The target was Immunity protein 50, from Bacteroidota, possibly a single domain of it: MNFENFYWHDAIIKNIVINRNSPGIKDEIEIEIIFPNNNERVNFIFEGVYWVKMNLNFGIIADESILQAHLLKKDDKDLINLCSLWKGNVSSVELNVYEILLNSTGGKIKIIARRFKVDKL

The starting binder was an antibody Fv: VH: DVQLQESGPSLVKPSQTLSLTCSVTGDSITNGFWSWIRKFPGNRLEYMGFVLDEEHPYYNPSLKSRISITRDTSKNQYYLDLNSVTTEDTATYYCANLVYGYWGQGTLVTVSA VL: DIVLTQSPATLSVTPGNSVSLSCRASQSVRKHLHWYQQKSHESPRLLIKYASTLNSGIPSRFSGSGSGTDFTLSINSVETEDFGMYFCQQSHNALRTFGGGTKLEIK

Backbone model:
Amino acid sequence: MNFENFYWHDAIIKNIVINRNSPGIKDEIEIEIIFPNNNERVNFIFEGVYWVKMNLNFGIIADESILQAHLLKKDDKDLINLCSLWKGNVSSVELNVYEILLNSTGGKIKIIARRFKVDKL
Amino acid sequence: DVQLQESGPSLVKPSQTLSLTCSVTGDSITNGFWSWIRKFPGNRLEYMGFVLDEEHPYYNPSLKSRISITRDTSKNQYYLDLNSVTTEDTATYYCANLVYGYWGQGTLVTVSA
Amino acid sequence: DIVLTQSPATLSVTPGNSVSLSCRASQSVRKHLHWYQQKSHESPRLLIKYASTLNSGIPSRFSGSGSGTDFTLSINSVETEDFGMYFCQQSHNALRTFGGGTKLEIK
């Protein structure tokens, strides 16, 4: 499953869920997306989340559309800083950096997590 | 209230670099599409590009080899540099954030020998 | 590039009458189409966002409709303050583009 292979441009975010029921055991973020090319409704579940930053703009009457999304390289400064704060204690954990840029609102979502999965709705 | 104000030269010689500053008050430039737009004689508007952050500048392909848009978040300012100008670059230059409909007053830049 | 074609180029109207301005996109922009008014020596003024949403502070005689490639700005009962240039603008792609404009003038 390749994050880069989804048709991100003009996809619409419908919902974001941050699950805090079992911190440290089940650290998940869910993003519900409608893709424009086939109107497919999909739930992206980011698993093993270690870090997230969301810059979201509200008060805009528009669909929350995506400009682009990428799997960033391992030299990402937020990943390096995260690993530095753990002082190498997470050296055995493989982490991925996911970035989503929002077109309609000009916001950004960045998630550092172990993996993602996709549930069709 | 959010205000955008352009500053820079009103006259630039051909082959020189046009440099403009947009000063933003009432909102932070750390998030959003902070843009430069120009209006030519004859009322044609051209989107020049934006800076979202240091890793996400975007430039109009027609200007790509000549344009740079940068920011200084500590001053809450962003900048336009347009290299190797010709008389065809004579226009009114605006800084803007189109998501909110924010526009500066515009500054006329004339490129003349 | 997404080309926005506005028609007519000039529209002459007697105050009190209603008008419609057209904007056609060269490919679908879904609802990412916006309308601006620009009077002489002023910055553009956002009228309609996302095809049909009236911007705050804009009189209700302005309205917008359409999606995909065909969009309309309507002005019911034109007032003397409405004369000037009108532009459509799309934000579907990173390269935002503007239409060539429609000049609204007194008949």
């Amino acid at each position: 499953m390749n994050f880069e292979n989804f048709y991100w441009h003009d996809a619409i975010i419908k919902n974001i869920v941050i699950n805090r029921n079992s911190p440290g055991i089940k650290d998940e973020i869910e993003i519900e997306i409608i893709f424009p090319n086939n109107n497919e409704r999909v739930n992206f579940i980011f698993e093993g989340v270690y870090w997230v930053k969301m810059n979201l703009n509200f008060g805009i009457i528009a669909d929350e559309s995506i400009l682009q999304a990428h799997l960033l390289k391992k030299d990402d400064k937020d990943l390096i800083n995260l690993c530095s704060l753990w002082k190498g204690n997470v050296s055995s954990v493989e982490l991925n950096v996911y970035e989503i840029l929002l077109n309609s609102t000009g916001g950004k979502i960045k998630i550092i997590a172990r993996r993602f999965k996709v549930d069709k709705l | 209230d959010v205000q955008l104000q352009e500053s820079g030269p009103s006259l630039v010689k051909p082959s020189q670099t046009l440099s403009l500053t947009c000063s933003v008050t009432g909102d932070s430039i750390t998030n959003g599409f902070w843009s430069w737009i120009r209006k030519f004689p004859g009322n044609r508007l051209e989107y020049m590009g934006f800076v979202l952050d240091e890793e996400h500048p975007y430039y109009n392909p027609s200007l790509k080899s000549r344009i740079s848009i940068t920011r200084d978040t500590s001053k809450n300012q962003y900048y336009l540099d347009l290299n190797s100008v010709t008389t065809e670059d004579t226009a009114t230059y605006y800084c803007a954030n189109l998501v909110y409909g924010y526009w500066g007053q515009g500054t006329l830049v004339t490129v003349s020998a | 590039d997404i080309v926005l074609t506005q028609s007519p180029a000039t529209l002459s109207v007697t105050p009190g009458n209603s008008v419609s301005l057209s904007c056609r996109a060269s490919q679908s922009v879904r609802k990412h189409l916006h309308w601006y008014q620009q009077k002489s020596h002023e910055s553009p003024r956002l009228l309609i966002k996302y095809a049909s949403t009236l911007n705050s502070g804009i009189p209700s005689r302005f309205s917008g409709s359409g999606s995909g490639t065909d969009f309309t700005l309507s002005i019911n009962s034109v007032e003397t303050e409405d004369f000037g240039m009108y532009f459509c603008q799309q934000s579907h792609n990173a390269l935002r583009t503007f239409g060539g404009g429609t000049k609204l003038e007194i008949k």

The heavy chain lay against target strands bearing N55, L67, E99, L101, G106 and K108. The light chain met target H9, D10, I61 and A62, and both chains reached the target's N103–T105 loop. Antibody residues are marked heavy or light and numbered sequentially along each chain. All structures and outcomes here were predicted by computation, and none was measured.

## Step 1: light R96K

Light R96K, in CDR-L3, made a far poorer predicted binder. The arginine had hydrogen-bonded to target N103, and the lysine variant could not be placed reliably. Since lysine keeps the charge, the guanidinium's reach or bonding geometry probably mattered.

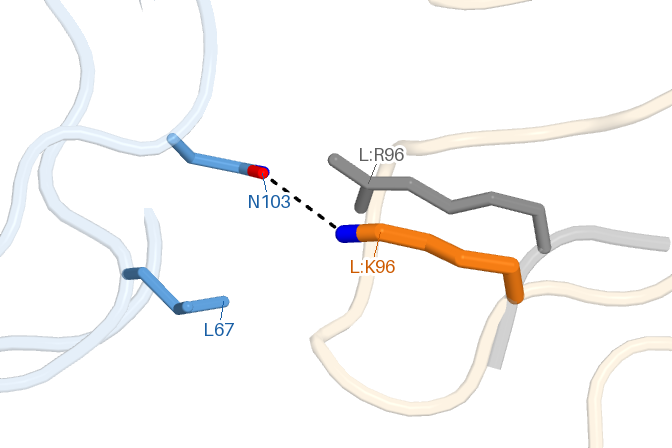
Light R96K near target L67 and N103, with the old side chain gray, the new one orange and target residues blue. Here and below, any dashes link polar atoms that lie close in one sampled model; the text follows the consensus of the predictions, so the two can differ.

## Step 2: heavy F33A and D53N, light Y50H and S91H

With heavy F33A and D53N and light Y50H and S91H, predicted affinity fell steeply. Heavy F33 had packed against target L67, N103 and G106, and heavy D53 had paired with target K108. Light Y50 had contacted target A62 and S104, and the light S91 backbone had bonded to target N103. No dependable complex emerged, and no single substitution could be blamed.

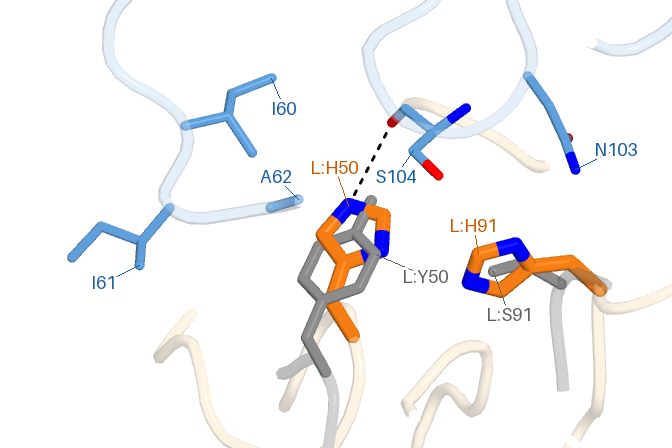
Light Y50H and S91H with target I60, I61, A62, N103 and S104.

## Step 3: light Y50H

Alone, light Y50H gave a better predicted binder and became the template. This CDR-L2 histidine still rested on target A62 but lacked the tyrosine's hydrogen bond to the target S104 backbone. Light H92 gained packing on target H9 and lost its bond to target D10. The smaller ring may have fitted more easily, though the contacts did not clearly explain the gain.

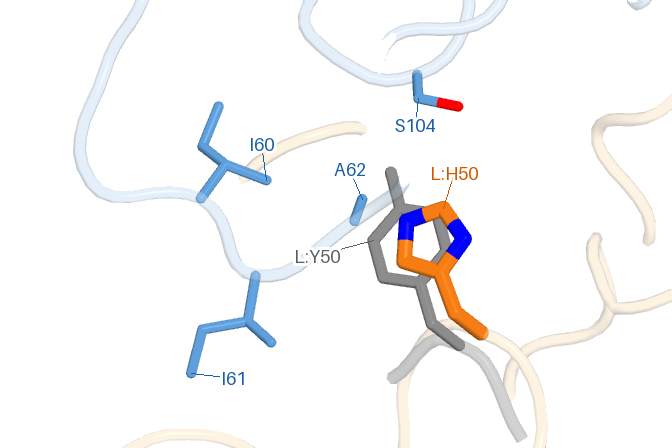
Light Y50H beside target I60, I61, A62 and S104.

## Step 4: heavy L52W

Predicted affinity rose with heavy L52W, in CDR-H2, and it was carried forward. Leucine had packed only on target L101. Tryptophan also covered target N55, G107 and K108 and hydrogen-bonded to the G106 backbone. Its broad ring and NH donor probably suited a patch where glycines leave the backbone exposed. Heavy F33 gained contact with target L101, although heavy N31 and G32 lost their bonds to target N57 and G106, respectively.

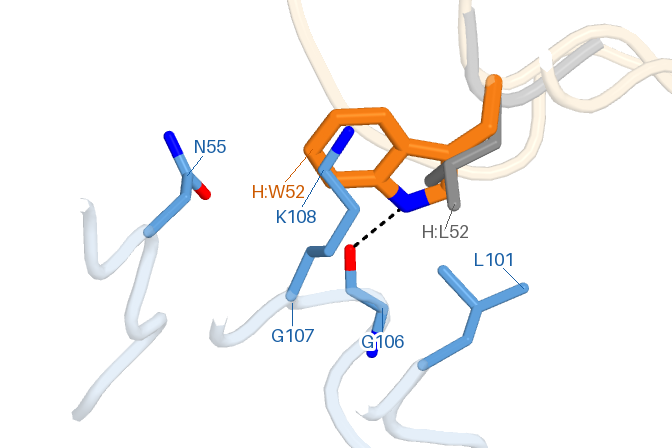
Heavy L52W against target N55, L101, G106, G107 and K108.

## Step 5: heavy F33Y and Y100R, light T53D and S91P

Combining heavy F33Y and Y100R with light T53D and S91P produced a much poorer predicted binder. Heavy F33 had been nestled among target L67, L101, L102, N103 and G106, while heavy Y100 and light T53 had lain on target I60 and I61. The variant had no convincing placement. Charges beside those isoleucines, the added hydroxyl, or proline distorting the light-chain backbone at target N103 could each have contributed.

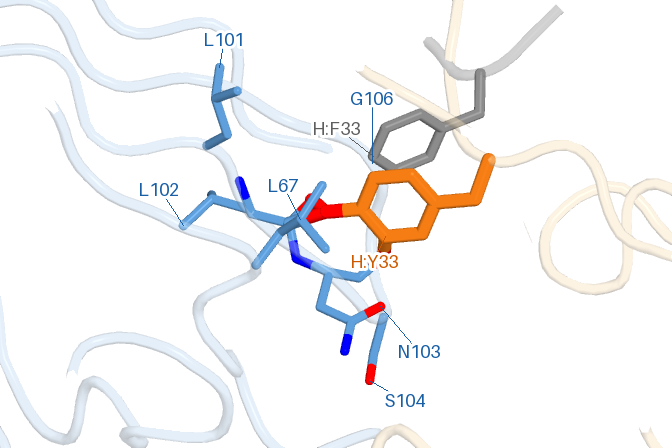
Heavy F33Y among target L67, L101, L102, N103, S104 and G106.

## Step 6: light R96E

Light R96E sent predicted affinity sharply down. Glutamate reversed the charge and could not donate a hydrogen bond to target N103 as arginine could, and the binding mode became uncertain. With the lysine result, this suggested a need for arginine itself.

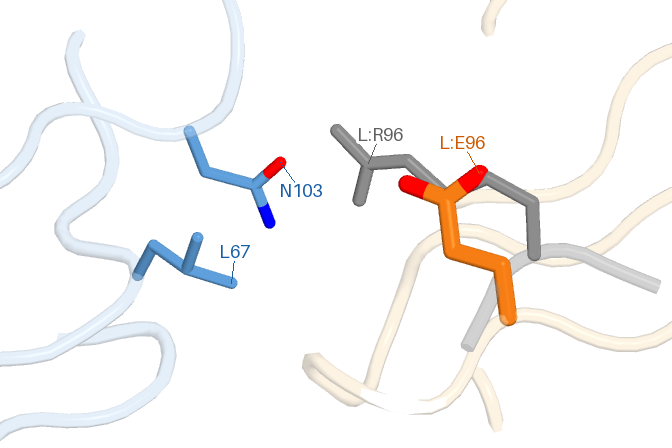
Light R96E near target L67 and N103.

## Step 7: heavy G32R and F33Y, light S91G and R96K

The variant carrying heavy G32R and F33Y and light S91G and R96K was a far poorer predicted binder. Heavy G32 had only grazed target G106, whereas the other three residues had all contacted target N103. No reliable arrangement was found. Light R96K had been damaging alone, so little could be concluded about its companions.

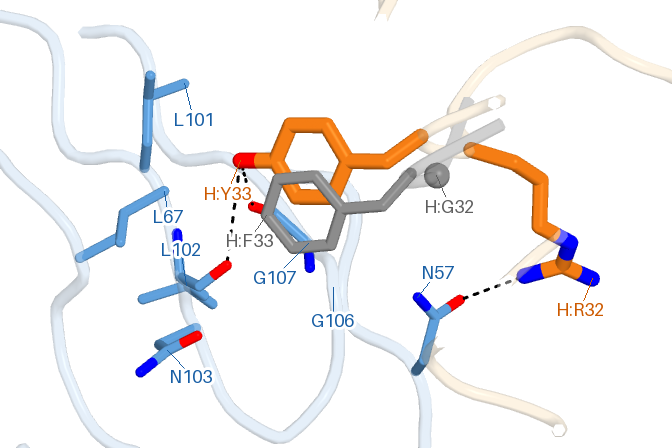
Heavy F33Y and G32R with target N57, L67, L101–N103, G106 and G107.

## Step 8: heavy F33Y and W52R, light H32S and R96K

Predicted affinity dropped heavily under heavy F33Y and W52R together with light H32S and R96K. The set replaced the tryptophan with a positive charge near target K108 and shortened light H32, which had hydrogen-bonded to target D10. The complex could not be modelled with confidence, and light R96K again confounded the result.

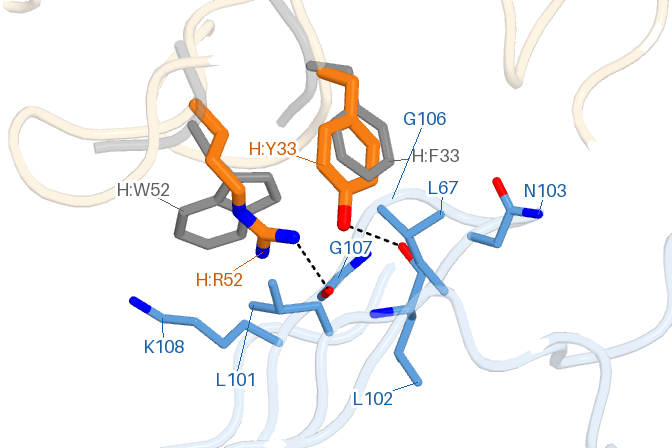
Heavy F33Y and W52R with target L67, L101–N103 and G106–K108.

## Step 9: heavy D53L

Heavy D53L yielded a much poorer predicted binder. This CDR-H2 aspartate had formed a salt bridge with target K108, which leucine cannot do. The variant's position on the target was unresolved, but the lost charge pair was the likely cause.

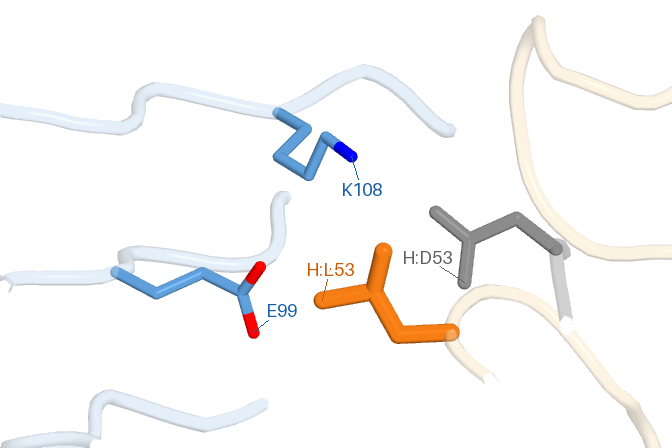
Heavy D53L beside target E99 and K108.

## Step 10: light R30M

With light R30M, in CDR-L1, predicted affinity fell a long way. Arginine had packed on target D10, bonded to its backbone and formed a salt bridge with its carboxylate. The methionine variant gave no trustworthy complex, suggesting that a long side chain without charge or donors was insufficient here.

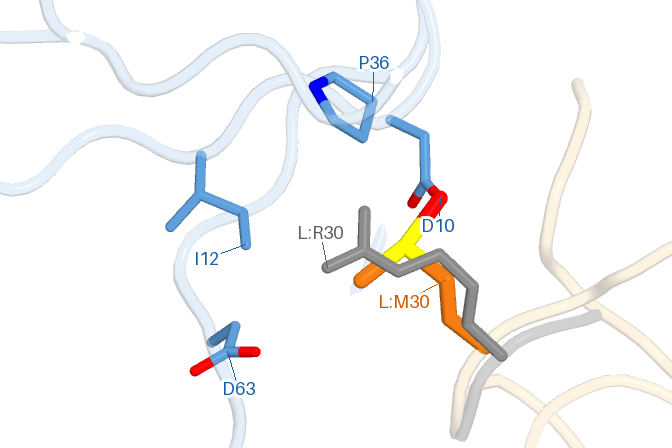
Light R30M near target D10, I12, P36 and D63.

## Step 11: heavy F33T

A far poorer predicted binder resulted from heavy F33T alone. The CDR-H1 ring had spanned target L67, L101–N103 and G106, and without it no clear binding mode remained. Small, polar threonine probably could not cover that largely hydrophobic patch.

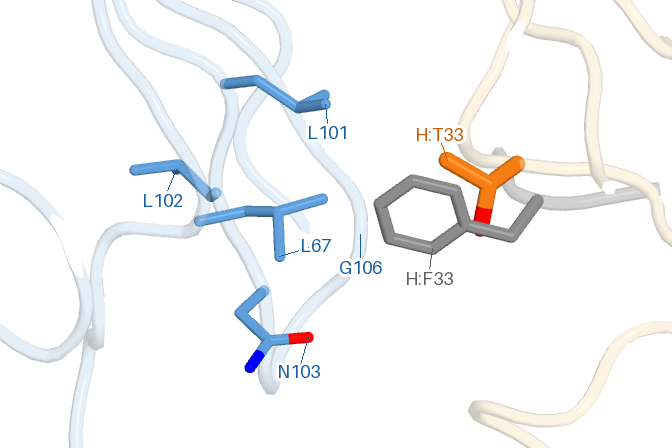
Heavy F33T among target L67, L101–N103 and G106.

## Step 12: heavy H56N

Heavy H56N, in CDR-H2, raised predicted affinity greatly and joined the template. Asparagine kept the hydrogen bond to target E99 but packed on target L101 instead of E99. Heavy N31 and G32 regained their bonds to target N57 and G106, although heavy D53 now sat near the like charge of target E99. The compact amide may have let the heavy chain settle more comfortably.

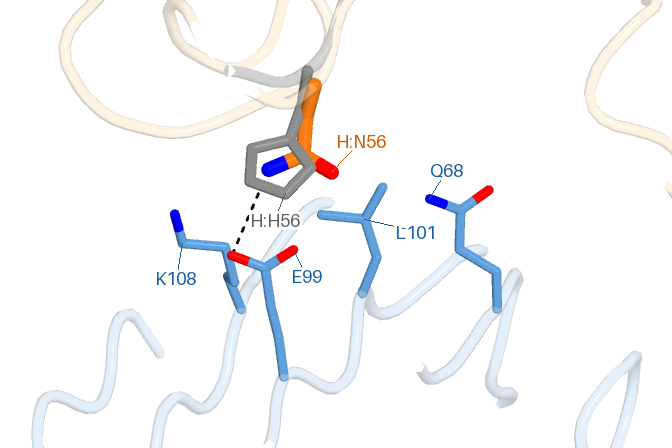
Heavy H56N with target Q68, E99, L101 and K108.

## Step 13: heavy N31Q and F33L, light R30Y and H32Q

Heavy N31Q and F33L with light R30Y and H32Q gave a much poorer predicted binder. Heavy N31 had contacted target N55 and N57, heavy F33 had covered the leucine patch, and both light residues had held target D10. The variant could not be positioned confidently. Losing the ring and the salt bridge fitted earlier single substitutions, but their shares could not be separated.

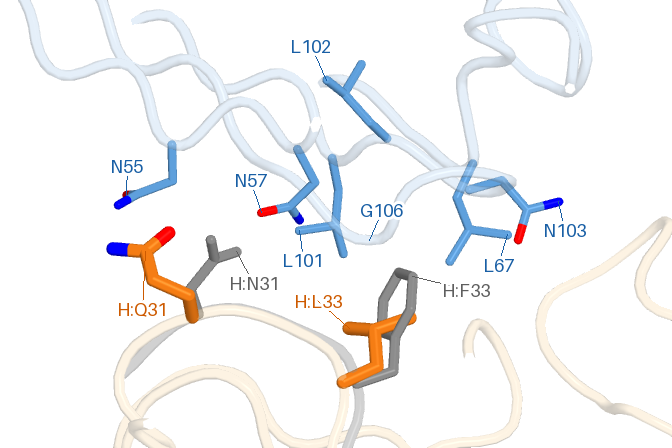
Heavy F33L and N31Q, laid onto the earlier design's pose, with target N55, N57, L67, L101–N103 and G106.

## Step 14: light N93D

Light N93D left predicted affinity about level, and the template was unchanged. Both residues at this CDR-L3 position only brushed target H9 and L67, which probably explained the tolerance. Light R30 lost its packing on target D10 at no evident cost.

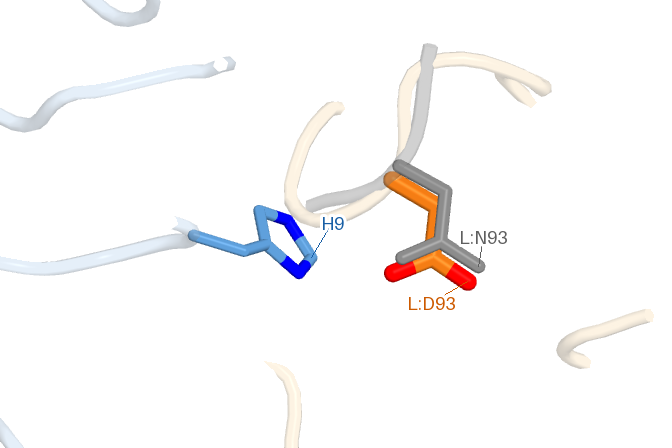
Light N93D beside target H9.

## Step 15: heavy Y100F

Predicted affinity fell with heavy Y100F, in CDR-H3. Tyrosine had packed on target I60, whereas phenylalanine lay against target N57, and heavy N31 and G32 lost their hydrogen bonds to the target. The hydroxyl may have helped orient the ring, though it had no identified bond to the target.

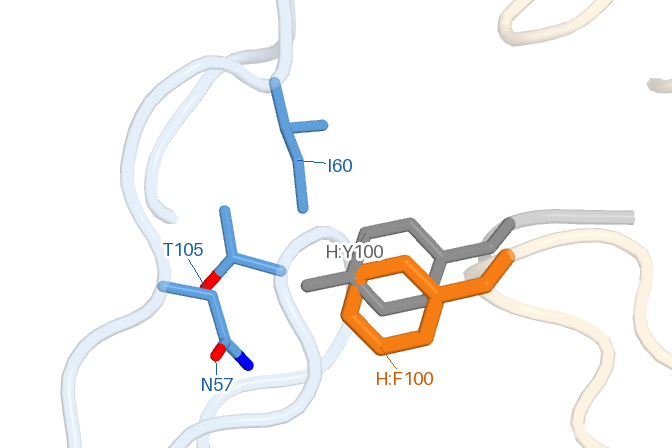
Heavy Y100F with target N57, I60 and T105.

## Step 16: heavy D53W

Heavy D53W was a far poorer predicted binder. The new ring packed on target K53 and K108, but the salt bridge was gone, and heavy W52 lost its contacts with target N55, G106 and G107. Heavy E54 also came near the like-charged target D78. As with leucine, hydrophobic bulk apparently could not replace the charge pair.

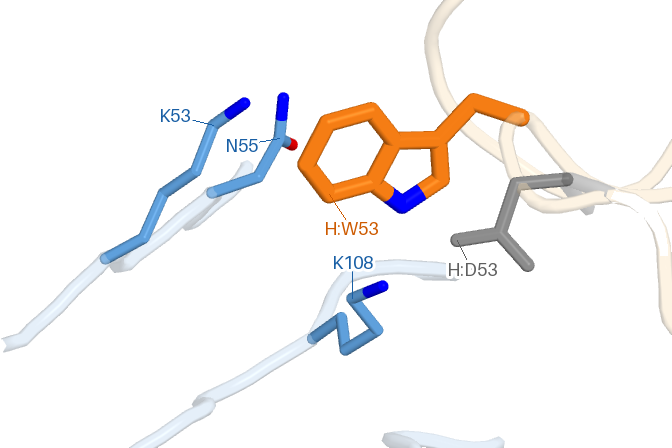
Heavy D53W near target K53, N55 and K108.

## Step 17: heavy P57I, light K49R, S91R and H92L

Heavy P57I with light K49R, S91R and H92L made a better predicted binder, and all four were kept. Heavy position 57 had no persistent target contact before or after, and light R49, in the framework, just reached target I60 and I61. Light R91 retained the backbone bond to target N103. Light L92 kept the contacts with target H9, adding packing on target D10 and a backbone bond to N103, while light N93 gained a bond to target H9.

Heavy N31 and G32 again lost their hydrogen bonds, and light R30 its packing on target D10. A closer CDR-L3 fit may have outweighed these losses, but no substitution was tested alone.

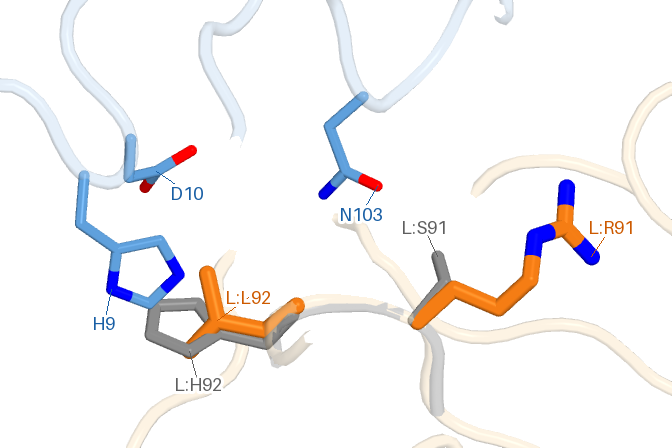
Light H92L and S91R with target H9, D10 and N103.

## The resulting design

The best design combined heavy L52W, H56N and P57I with light K49R, Y50H, S91R and H92L. It was a far better predicted binder than the start, with a confidently modelled interface.

Its sequence was: VH: DVQLQESGPSLVKPSQTLSLTCSVTGDSITNGFWSWIRKFPGNRLEYMGFVWDEENIYYNPSLKSRISITRDTSKNQYYLDLNSVTTEDTATYYCANLVYGYWGQGTLVTVSA VL: DIVLTQSPATLSVTPGNSVSLSCRASQSVRKHLHWYQQKSHESPRLLIRHASTLNSGIPSRFSGSGSGTDFTLSINSVETEDFGMYFCQQRLNALRTFGGGTKLEIK

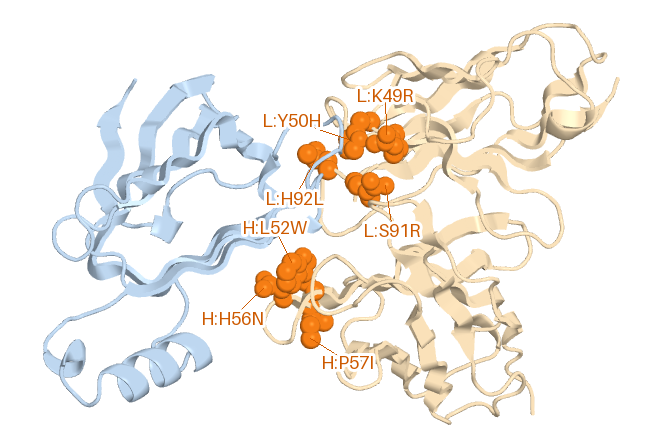
The whole final complex, with the target pale blue, the binder pale orange and side chains differing from the start as orange spheres.

## What the target wants

On the heavy chain, the predictions favored broad aromatic coverage: F33 over target L67 and L101–N103, W52 across target L101 and G106–K108, and Y100 on target I60. Beside these they favored heavy D53 paired with target K108, and a compact amide, heavy N56, bonded to target E99 and finally Q68.

On the light chain, they favored R30 facing target D10 and D63, R96 bonded to target N103, and histidine over tyrosine at position 50 against target A62. The backbone of light 91 and 92 held target N103 and H9, though arginine and leucine there were supported only as part of a group. Light 93 tolerated aspartate.

The predictions disfavored a small polar residue at heavy 33, hydrophobic replacements for heavy D53 or light R30, and glutamate at light 96. Even the conservative light R96K and heavy Y100F lowered predicted affinity.